# Fitting an antibody to an acyl-CoA thioesterase

The surface this antibody Fv covered on an acyl-CoA thioesterase from *Azovibrio restrictus* was mostly beta strand, bordered by loops and part of a helix. It offered hydrophobic side chains, charged groups and exposed backbone.

Target: MPKEENMFGDIFGGWVMAHVDLAGGVEAMRYSRGRVATVAVNAFQFHQPVSSGDVVSFYARVLSVGRTSMTIAVEVYAERHPQNPVTVKVTEATLTYVAMGPDGNKRDVPRENA

Starting antibody: VH: QVQLVQSGAEVKKPGESVKVSCKASGYTFTNYNMHWVRQAPGQGLEWMGWINPDDGVTQYNEKFKGRVTITADKSTSTAYMELSSLRSEDTAVYYCARLFLNTAYWGQGTTVTVSS VL: DIQMTQSPSSLSASVGDRVTITCKASQNIYRFLAWYQQKPGKAPKLLISSASTLASGVPSRFSGSGSGTDFTLTISSLQPEDFATYFCQQDRRLRLTFGQGTKVEIK

In silico complex, binder last:
């Protein structure tokens, strides 16, 4: 049987995108001190694929804040060769989240978070 | 090309106010925060605050809260920083900067001198 | 607030020297650190973003490393145009903070 080839980008891309959204959402929840909802993936760039055995790290930060919204950058790094690690950037993304109130409506992002 | 062009040098007396402008070109003004950073003679860089030009949301360094106001005019793609109740220690070069991801664009700086 | 401490405050070096400048953050900033070069009378110029990413047009003798709280800028072979002040800056938070600067002087 010929070797089975998956769409490498689809399989690893979907996993990466889901974890990018999780990391961005956690950062947005911490910044706004409450529930958030994802409203946009503004940019998403794959630089290198993720390989089996990589240690993958997701780093998030707030890029901009509007009245109810937050734009979050997420950078994704893979560490290869654990005995002699080489760290490479595999993905970067920009996402927009909105702060959500307990009633399901948008709420203001607290202005004194820093 | 992204450009940030600031207003000219100012000489002020203690207790007065100064308003520095920063005209942006070469990009969509409302898509990026604008930061204001100052540098006193022989000193390091000191962040003053930022504005989101789209909806006017700001955040200020607490050192300057009550004295600094940052605004933006969408129609002219111009950000402003006003510092009131000036003191001699406010003598500095004031920069606007668009700092986003892996890029940085700085205005040329505006020298404000506060002297009695 | 995240405090950024640079070391050394100044150094003297000759053309061709390897120069190393360190920057320590008071809390984990992951890889969200930039390095700037500033010459007298000029705005800061971005050298390195995200701890190790070289900015466009910056010579390859500049490199950055580190993550977490400890970061290093290295100039592998100092050139005459590299005599300047260097700043680190964290952008983990929108409330930006800068190191106090490291002045690199001719020996």
């Amino acid at each position: 049987m010929p070797k089975e080839e998956n769409m490498f980008g689809d399989i690893f891309g979907g996993w990466v995108m889901a974890h990018v959204d999780l990391a961005g959402g956690v950062e947005a929840m911490r910044y706004s001190r409450g529930r958030v909802a994802t409203v946009a993936v503004n940019a998403f760039q794959f630089h290198q694929p993720v390989s089996s055995g990589d240690v993958v790290s997701f780093y998030a930060r707030v890029l901009s804040v509007g009245r109810t919204s937050m734009t979050i950058a997420v950078e994704v790094y893979a560490e290869r060769h654990p005995q002699n690690p080489v760290t490479v950037k595999v993905t970067e993304a920009t996402l927009t989240y909105v702060a959500m109130g307990p009633d399901g409506n948008k709420r203001d992002v607290p202005r004194e978070n820093a | 090309q992204v450009q940030l062009v600031q207003s000219g040098a100012e000489v002020k007396k203690p207790g007065e106010s100064v308003k520095v402008s920063c005209k942006a070109s070469g990009y969509t003004f409302t898509n990026y925060n604008m930061h204001w950073v100052r540098q006193a003679p022989g000193q390091g860089l000191e962040w003053m605050g930022w504005i989101n030009p789209d909806d006017g949301v700001t955040q200020y360094n607490e050192k300057f809260k009550g004295r600094v106001t940052i605004t933006a005019d969408k129609s002219t793609s111009t950000a402003y920083m006003e510092l009131s109740s000036l003191r001699s220690e406010d003598t500095a070069v004031y920069y606007c900067a668009r700092l986003f991801l892996n890029t940085a664009y700085w205005g040329q700086g505006t020298t404000v001198t506060v002297s009695s | 607030d995240i405090q950024m401490t640079q070391s050394p405050s100044s150094l003297s070096a000759s053309v061709g020297d390897r120069v190393t400048i360190t920057c320590k953050a008071s809390q984990n900033i992951y890889r969200f650190l930039a390095w700037y070069q500033q010459k007298p009378g000029k705005a800061p110029k971005l050298l390195i973003s995200s701890a190790s990413t070289l900015a466009s047009g910056v010579p390859s003798r500049f490199s950055g490393s580190g993550s977490g709280t400890d970061f290093t800028l290295t100039i592998s072979s100092l050139q005459p145009e590299d005599f300047a002040t260097y700043f680190c800056q964290q952008d983990r938070r929108l409330r930006l903070t800068f190191g106090q600067g490291t002045k690199v002087e001719i020996k």

All structures and binding effects here were computed, not measured, and may be mistaken. Numbering is sequential along each chain, and each mutant was compared with the parent sequence, the best design up to that point.

## 1. Heavy-chain N52→S + light-chain R95→E

N52 hydrogen-bonded to the backbone of target V65, while R95 rested against target A114. According to the model, this pair likely diminished binding greatly. No reliable bound structure emerged, so neither mutation could be singled out.

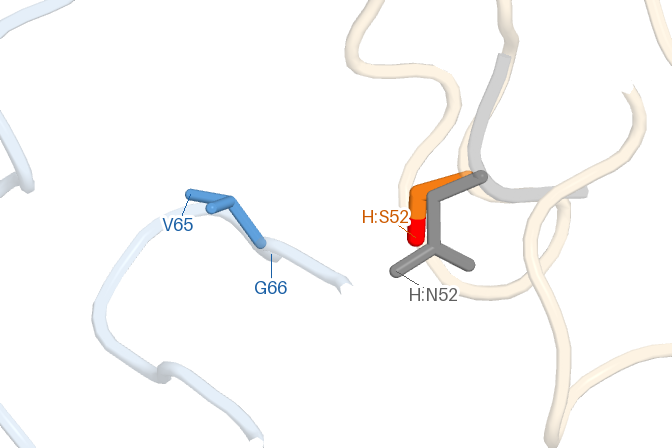
Heavy-chain N52→S beside target V65 and G66, with the old side chain gray, the new one orange and the target blue. Only one of the repeated predictions is pictured each time, with dashes for its possible hydrogen bonds; the description keeps to bonds found in a majority of the models.

## 2. Heavy-chain N33→K + L101→E

N33 hydrogen-bonded to the backbone of target L63 and touched target S64, while L101 leaned on L63. In this model, the mutant appeared far worse at binding. Its placement was uncertain, but two new charges may have suited the greasy leucine poorly.

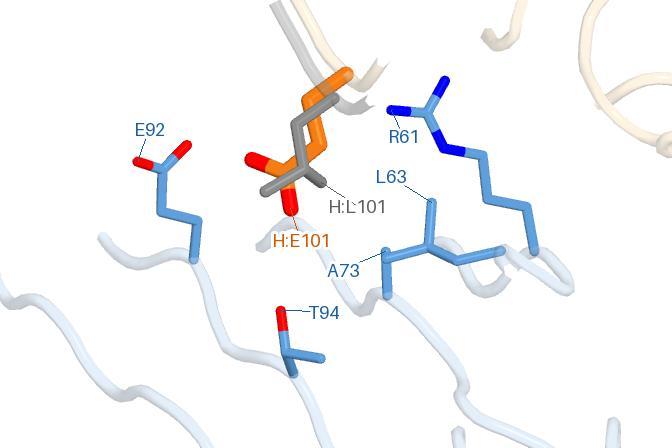
Heavy-chain L101→E near target L63, A73 and T94.

## 3. Heavy-chain N52→D + light-chain D91→T

N52 bonded to target V65's backbone, and D91 held target R61 through a salt bridge and a backbone hydrogen bond. After these mutations, predicted affinity fell far below that of the parent sequence. With no dependable complex to inspect, either could have been responsible.

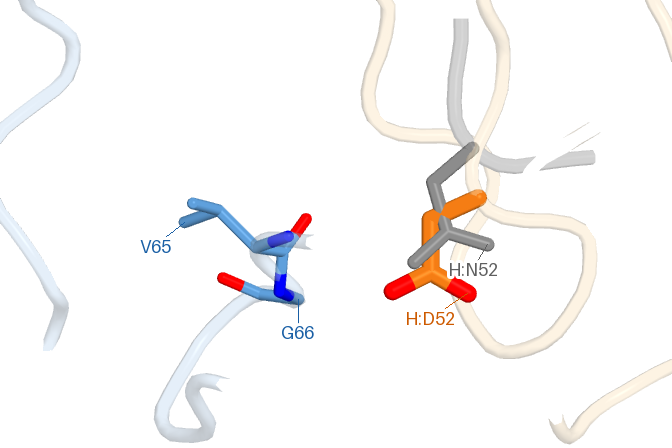
Heavy-chain N52→D beside target V65 and G66.

## 4. Light-chain F32→I + R92→Y

F32 lay across target Y59, A60, R61 and E75, and R92 formed a salt bridge with target E27. If these mutations were made, binding would be expected to stay about the same, so the parent sequence was retained.

I32 touched only target R61, and Y92 grazed E27. A new contact between light-chain R93 and target Y31 may have offset those losses.

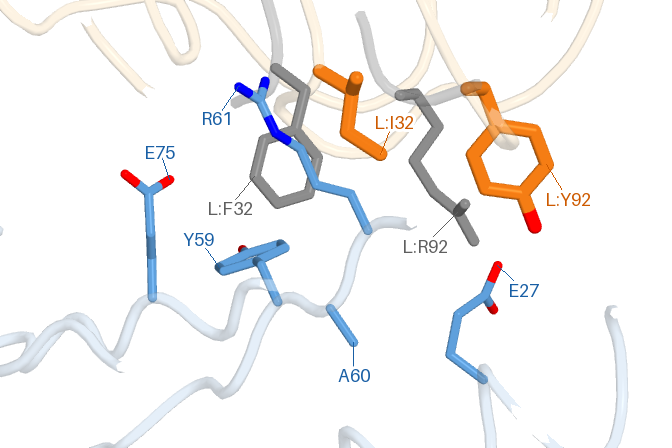
Light-chain F32→I + R92→Y with target E27, Y59 and R61.

## 5. Light-chain Y30→N + R95→W

Y30 sat against target Y59, and R95 against target A114. The model indicated that this pair likely weakened binding severely. It gave no trustworthy arrangement to explain why.

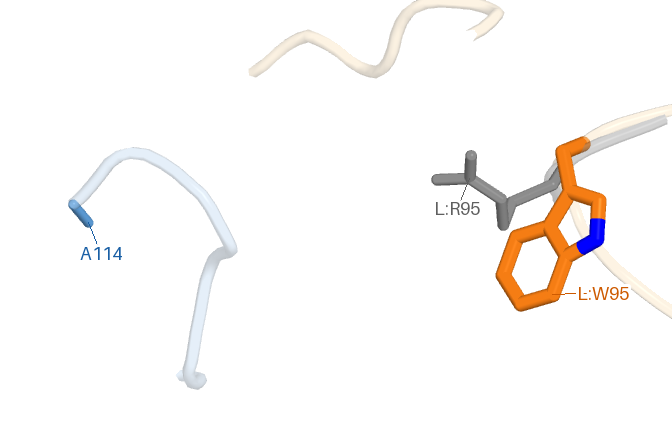
Light-chain R95→W beside target A114.

## 6. Heavy-chain N52→D

Here N52, the hydrogen-bond partner of target V65's backbone, changed alone. The modelled antibody appeared far worse at binding and had no clear placement.

Aspartate has nearly asparagine's shape, but is charged and lacks its hydrogen-bond donor, so the amide probably mattered. This mutation alone could account for mutant 3.

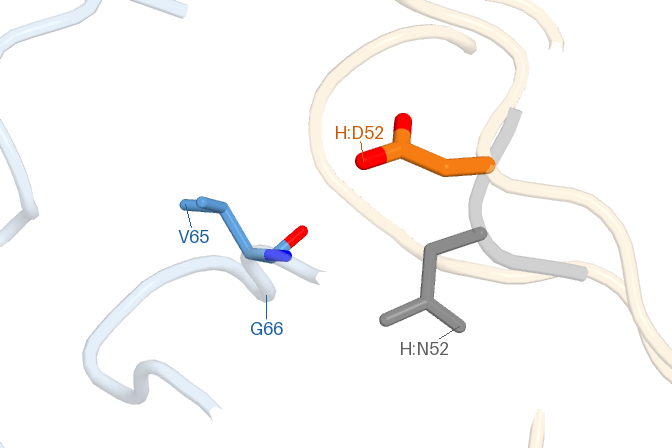
Heavy-chain N52→D next to target V65 and G66.

## 7. Light-chain R31→V

R31 hydrogen-bonded to target Y77 and lay against it. After the mutation, the antibody showed a predicted gain in affinity, and this mutant became the parent sequence.

V31 gave up the hydrogen bond but touched both target Y59 and Y77. A compact hydrophobic group probably suited these rings better than a long, flexible, charged one.

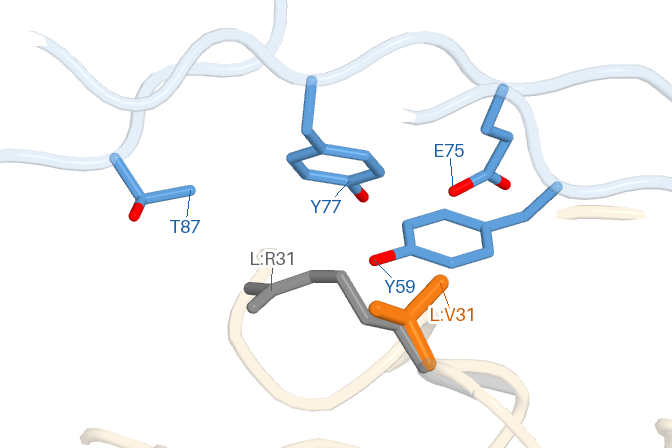
Light-chain R31→V with target Y59 and Y77.

## 8. Heavy-chain A104→S + light-chain Y30→E

A104 had no lasting contact with the target, while Y30 touched target Y59. With both mutations, binding would be expected to improve, and both were carried forward.

S104 likewise made no steady contact, and E30 still touched target Y59. The contacts did not explain the gain or reveal which mutation supplied it.

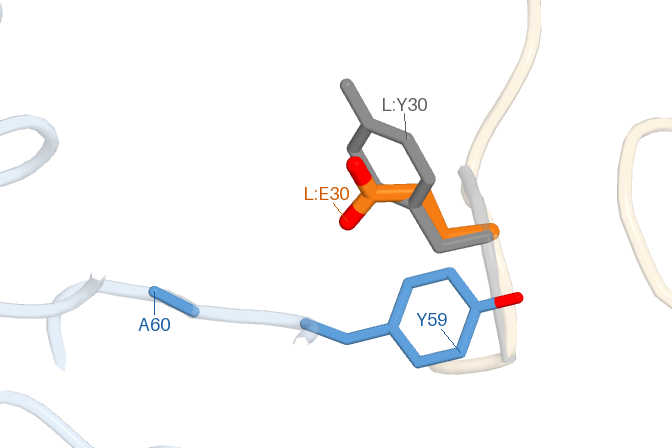
Light-chain Y30→E beside target Y59 and A60.

## 9. Light-chain D91→L + R92→W

D91 and R92 formed salt bridges with target R61 and E27, respectively. By the model's account, replacing them likely diminished binding.

L91 lay against target R61 and made a backbone hydrogen bond to it, while W92 rested on E27. New contacts included a salt bridge from light-chain R93 to target E27, though heavy-chain D55 lost its contact with target G66. The additions apparently could not replace the original charge pairs.

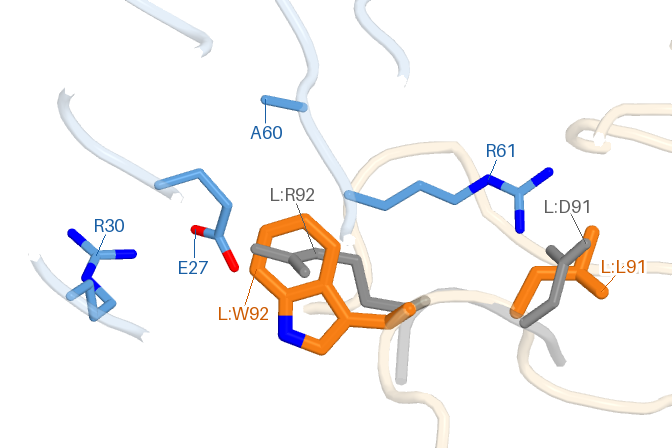
Light-chain D91→L + R92→W with target E27 and R61.

## 10. Light-chain R92→K + L94→G

R92 paired with target E27, and L94 covered target V62 and L63. In the model, these mutations appeared to leave a much poorer binder.

K92 kept the salt bridge and added a hydrogen bond to target A60's backbone, but G94 only brushed V62. Lost hydrophobic contact was a plausible cause, as was repulsion from light-chain R93, now near target R30.

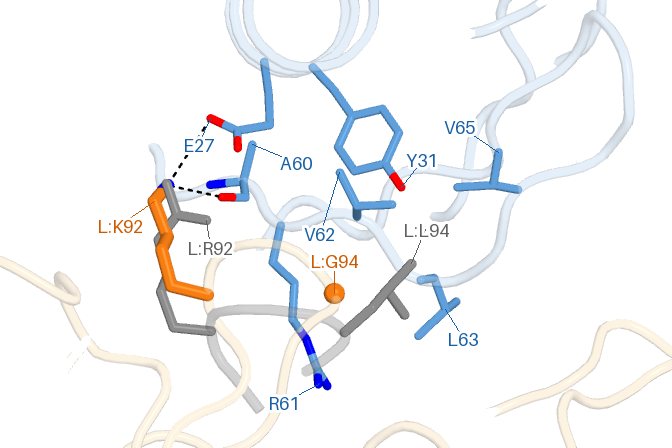
Light-chain R92→K + L94→G with target E27, V62 and L63.

## 11. Heavy-chain D55→N + light-chain D91→Q

D55 touched target G66 and hydrogen-bonded to target R67's backbone, while D91 paired with target R61. After these mutations, computed affinity dropped below that of the parent sequence.

N55 kept only the G66 contact, and Q91 traded its salt bridge for a backbone hydrogen bond. Heavy-chain Q59 reached target A114, while heavy-chain V57 left G66. Neutralizing the two acids probably cost more than the new contacts returned.

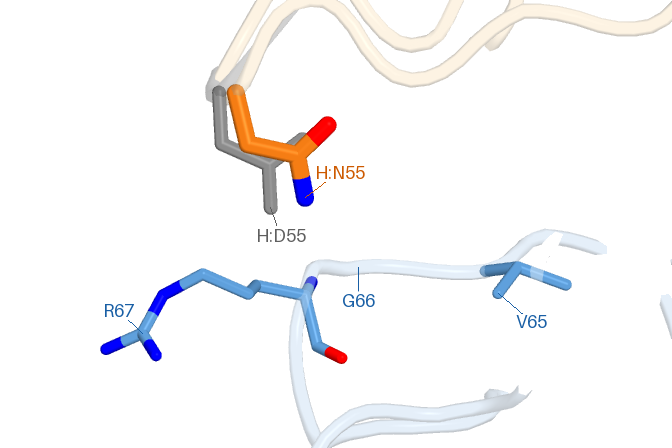
Heavy-chain D55→N beside target G66 and R67.

## 12. Light-chain F32→E + R92→L

F32 spanned target Y59, A60, R61 and E75, and R92 paired with target E27. Were both replaced this way, predicted binding would be badly compromised. No convincing complex emerged, but placing an acid near target E75 while removing a salt bridge may have been costly.

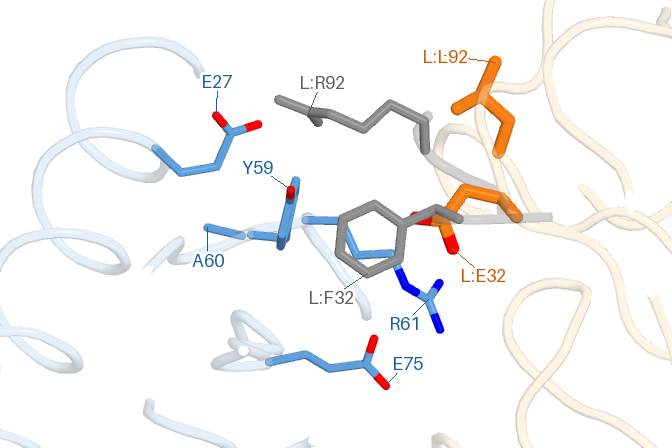
Light-chain F32→E + R92→L with target E27, R61 and E75.

## 13. Light-chain E30→T + F32→G

E30 touched target Y59, part of the patch beneath F32. The model suggested that this pair likely reduced binding sharply.

T30 still met target Y59, but G32 scarcely reached R61. Although other residues gained contacts with R61, light-chain V31 lost target Y77 and heavy-chain L101 lost target L63. Removing the ring may have loosened both chains' fit.

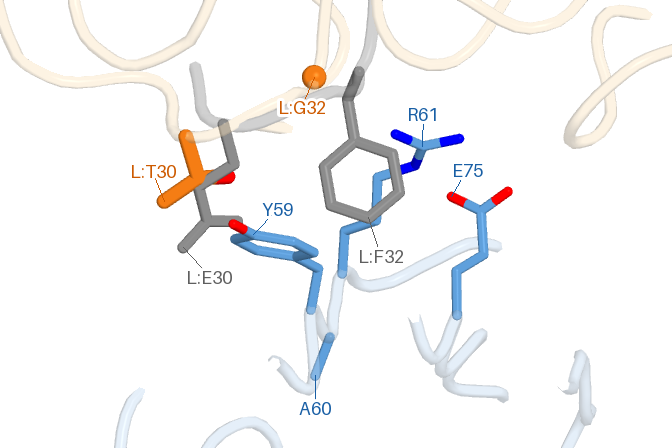
Light-chain E30→T + F32→G with target Y59, R61 and E75.

## 14. Light-chain E30→V + D91→Y

E30 rested on target Y59, and D91 paired with target R61. As modelled, the mutant appeared far worse at binding. It could not be placed reliably, though exchanging a small acid for a bulky ring would remove the salt bridge and might crowd R61.

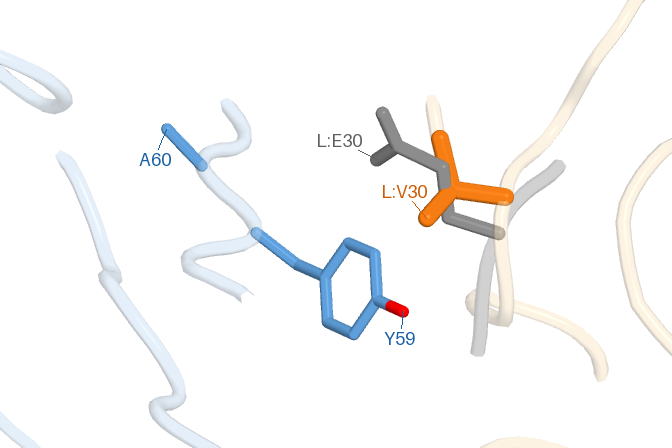
Light-chain E30→V beside target Y59 and A60.

## 15. Heavy-chain N33→L + F100→Y

N33 bonded to target L63's backbone and touched target S64, while F100 leaned on L63. After these mutations, predicted affinity rose, and both entered the parent sequence.

L33 lost the hydrogen bond but stayed against S64, and Y100 stayed on L63. Heavy-chain L101 now also touched target T94, and light-chain T53 hydrogen-bonded to target K89. The antibody may have settled into a broader fit, though neither mutation could be credited alone.

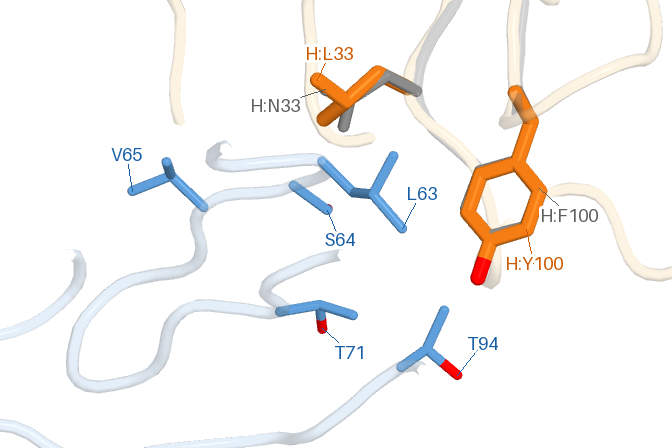
Heavy-chain N33→L + F100→Y with target L63, S64 and T94.

## 16. Light-chain V31→R + F32→L

V31 touched target Y59 and Y77, while F32 covered target Y59, A60, R61 and E75. With these mutations, binding would be expected to suffer greatly.

R31 reached both tyrosines, but L32 touched only R61, and the recent contacts with target T94 and K89 vanished. Reversing mutant 7 and shrinking the contact at position 32 probably both contributed.

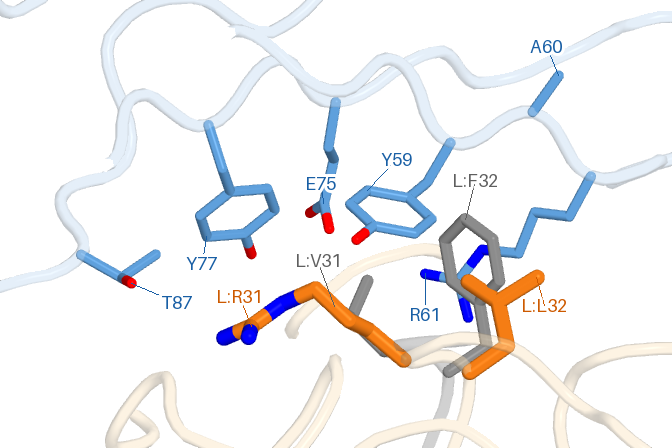
Light-chain V31→R + F32→L with target Y59, R61 and Y77.

## What this target wants from a binder

Mutant 15 was the best design, with far better predicted binding than the start. It carried heavy-chain N33→L + F100→Y + A104→S and light-chain Y30→E + R31→V, and its interface was modelled with confidence.

Final antibody: VH: QVQLVQSGAEVKKPGESVKVSCKASGYTFTNYLMHWVRQAPGQGLEWMGWINPDDGVTQYNEKFKGRVTITADKSTSTAYMELSSLRSEDTAVYYCARLYLNTSYWGQGTTVTVSS VL: DIQMTQSPSSLSASVGDRVTITCKASQNIEVFLAWYQQKPGKAPKLLISSASTLASGVPSRFSGSGSGTDFTLTISSLQPEDFATYFCQQDRRLRLTFGQGTKVEIK

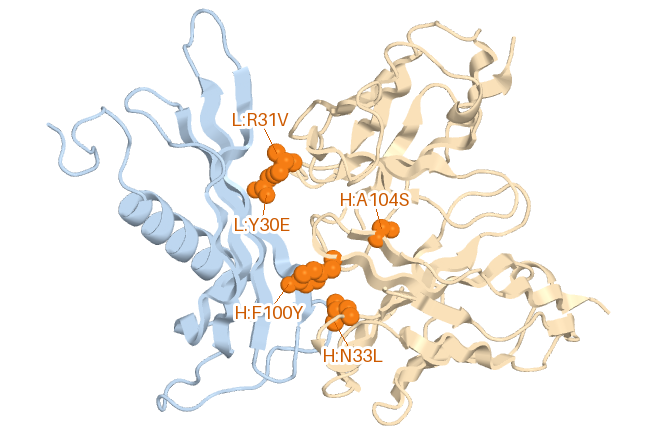
The final complex, with the target pale blue, the antibody pale orange and the mutated side chains as orange spheres.

On the light chain, the predictions favored compact, hydrophobic V31 against target Y59 and Y77, with E30 alongside and aromatic F32 spread over the neighboring patch. They also favored acidic D91 opposite target R61 and hydrophobic L94 over target V62 and L63. Basic R92 complemented target E27, although F32→I + R92→Y was tolerated.

On the heavy chain, they favored the N52 amide at target V65's backbone and D55 at target R67's. Hydrophobic or aromatic L33, Y100 and L101 suited the surface around target L63 and S64.

The clearest predicted change to avoid was heavy-chain N52→D. Less certainly, because those mutations came in pairs, the predictions disfavored new charges beside target L63, glycine at light-chain 32 or 94, and replacement of light-chain D91.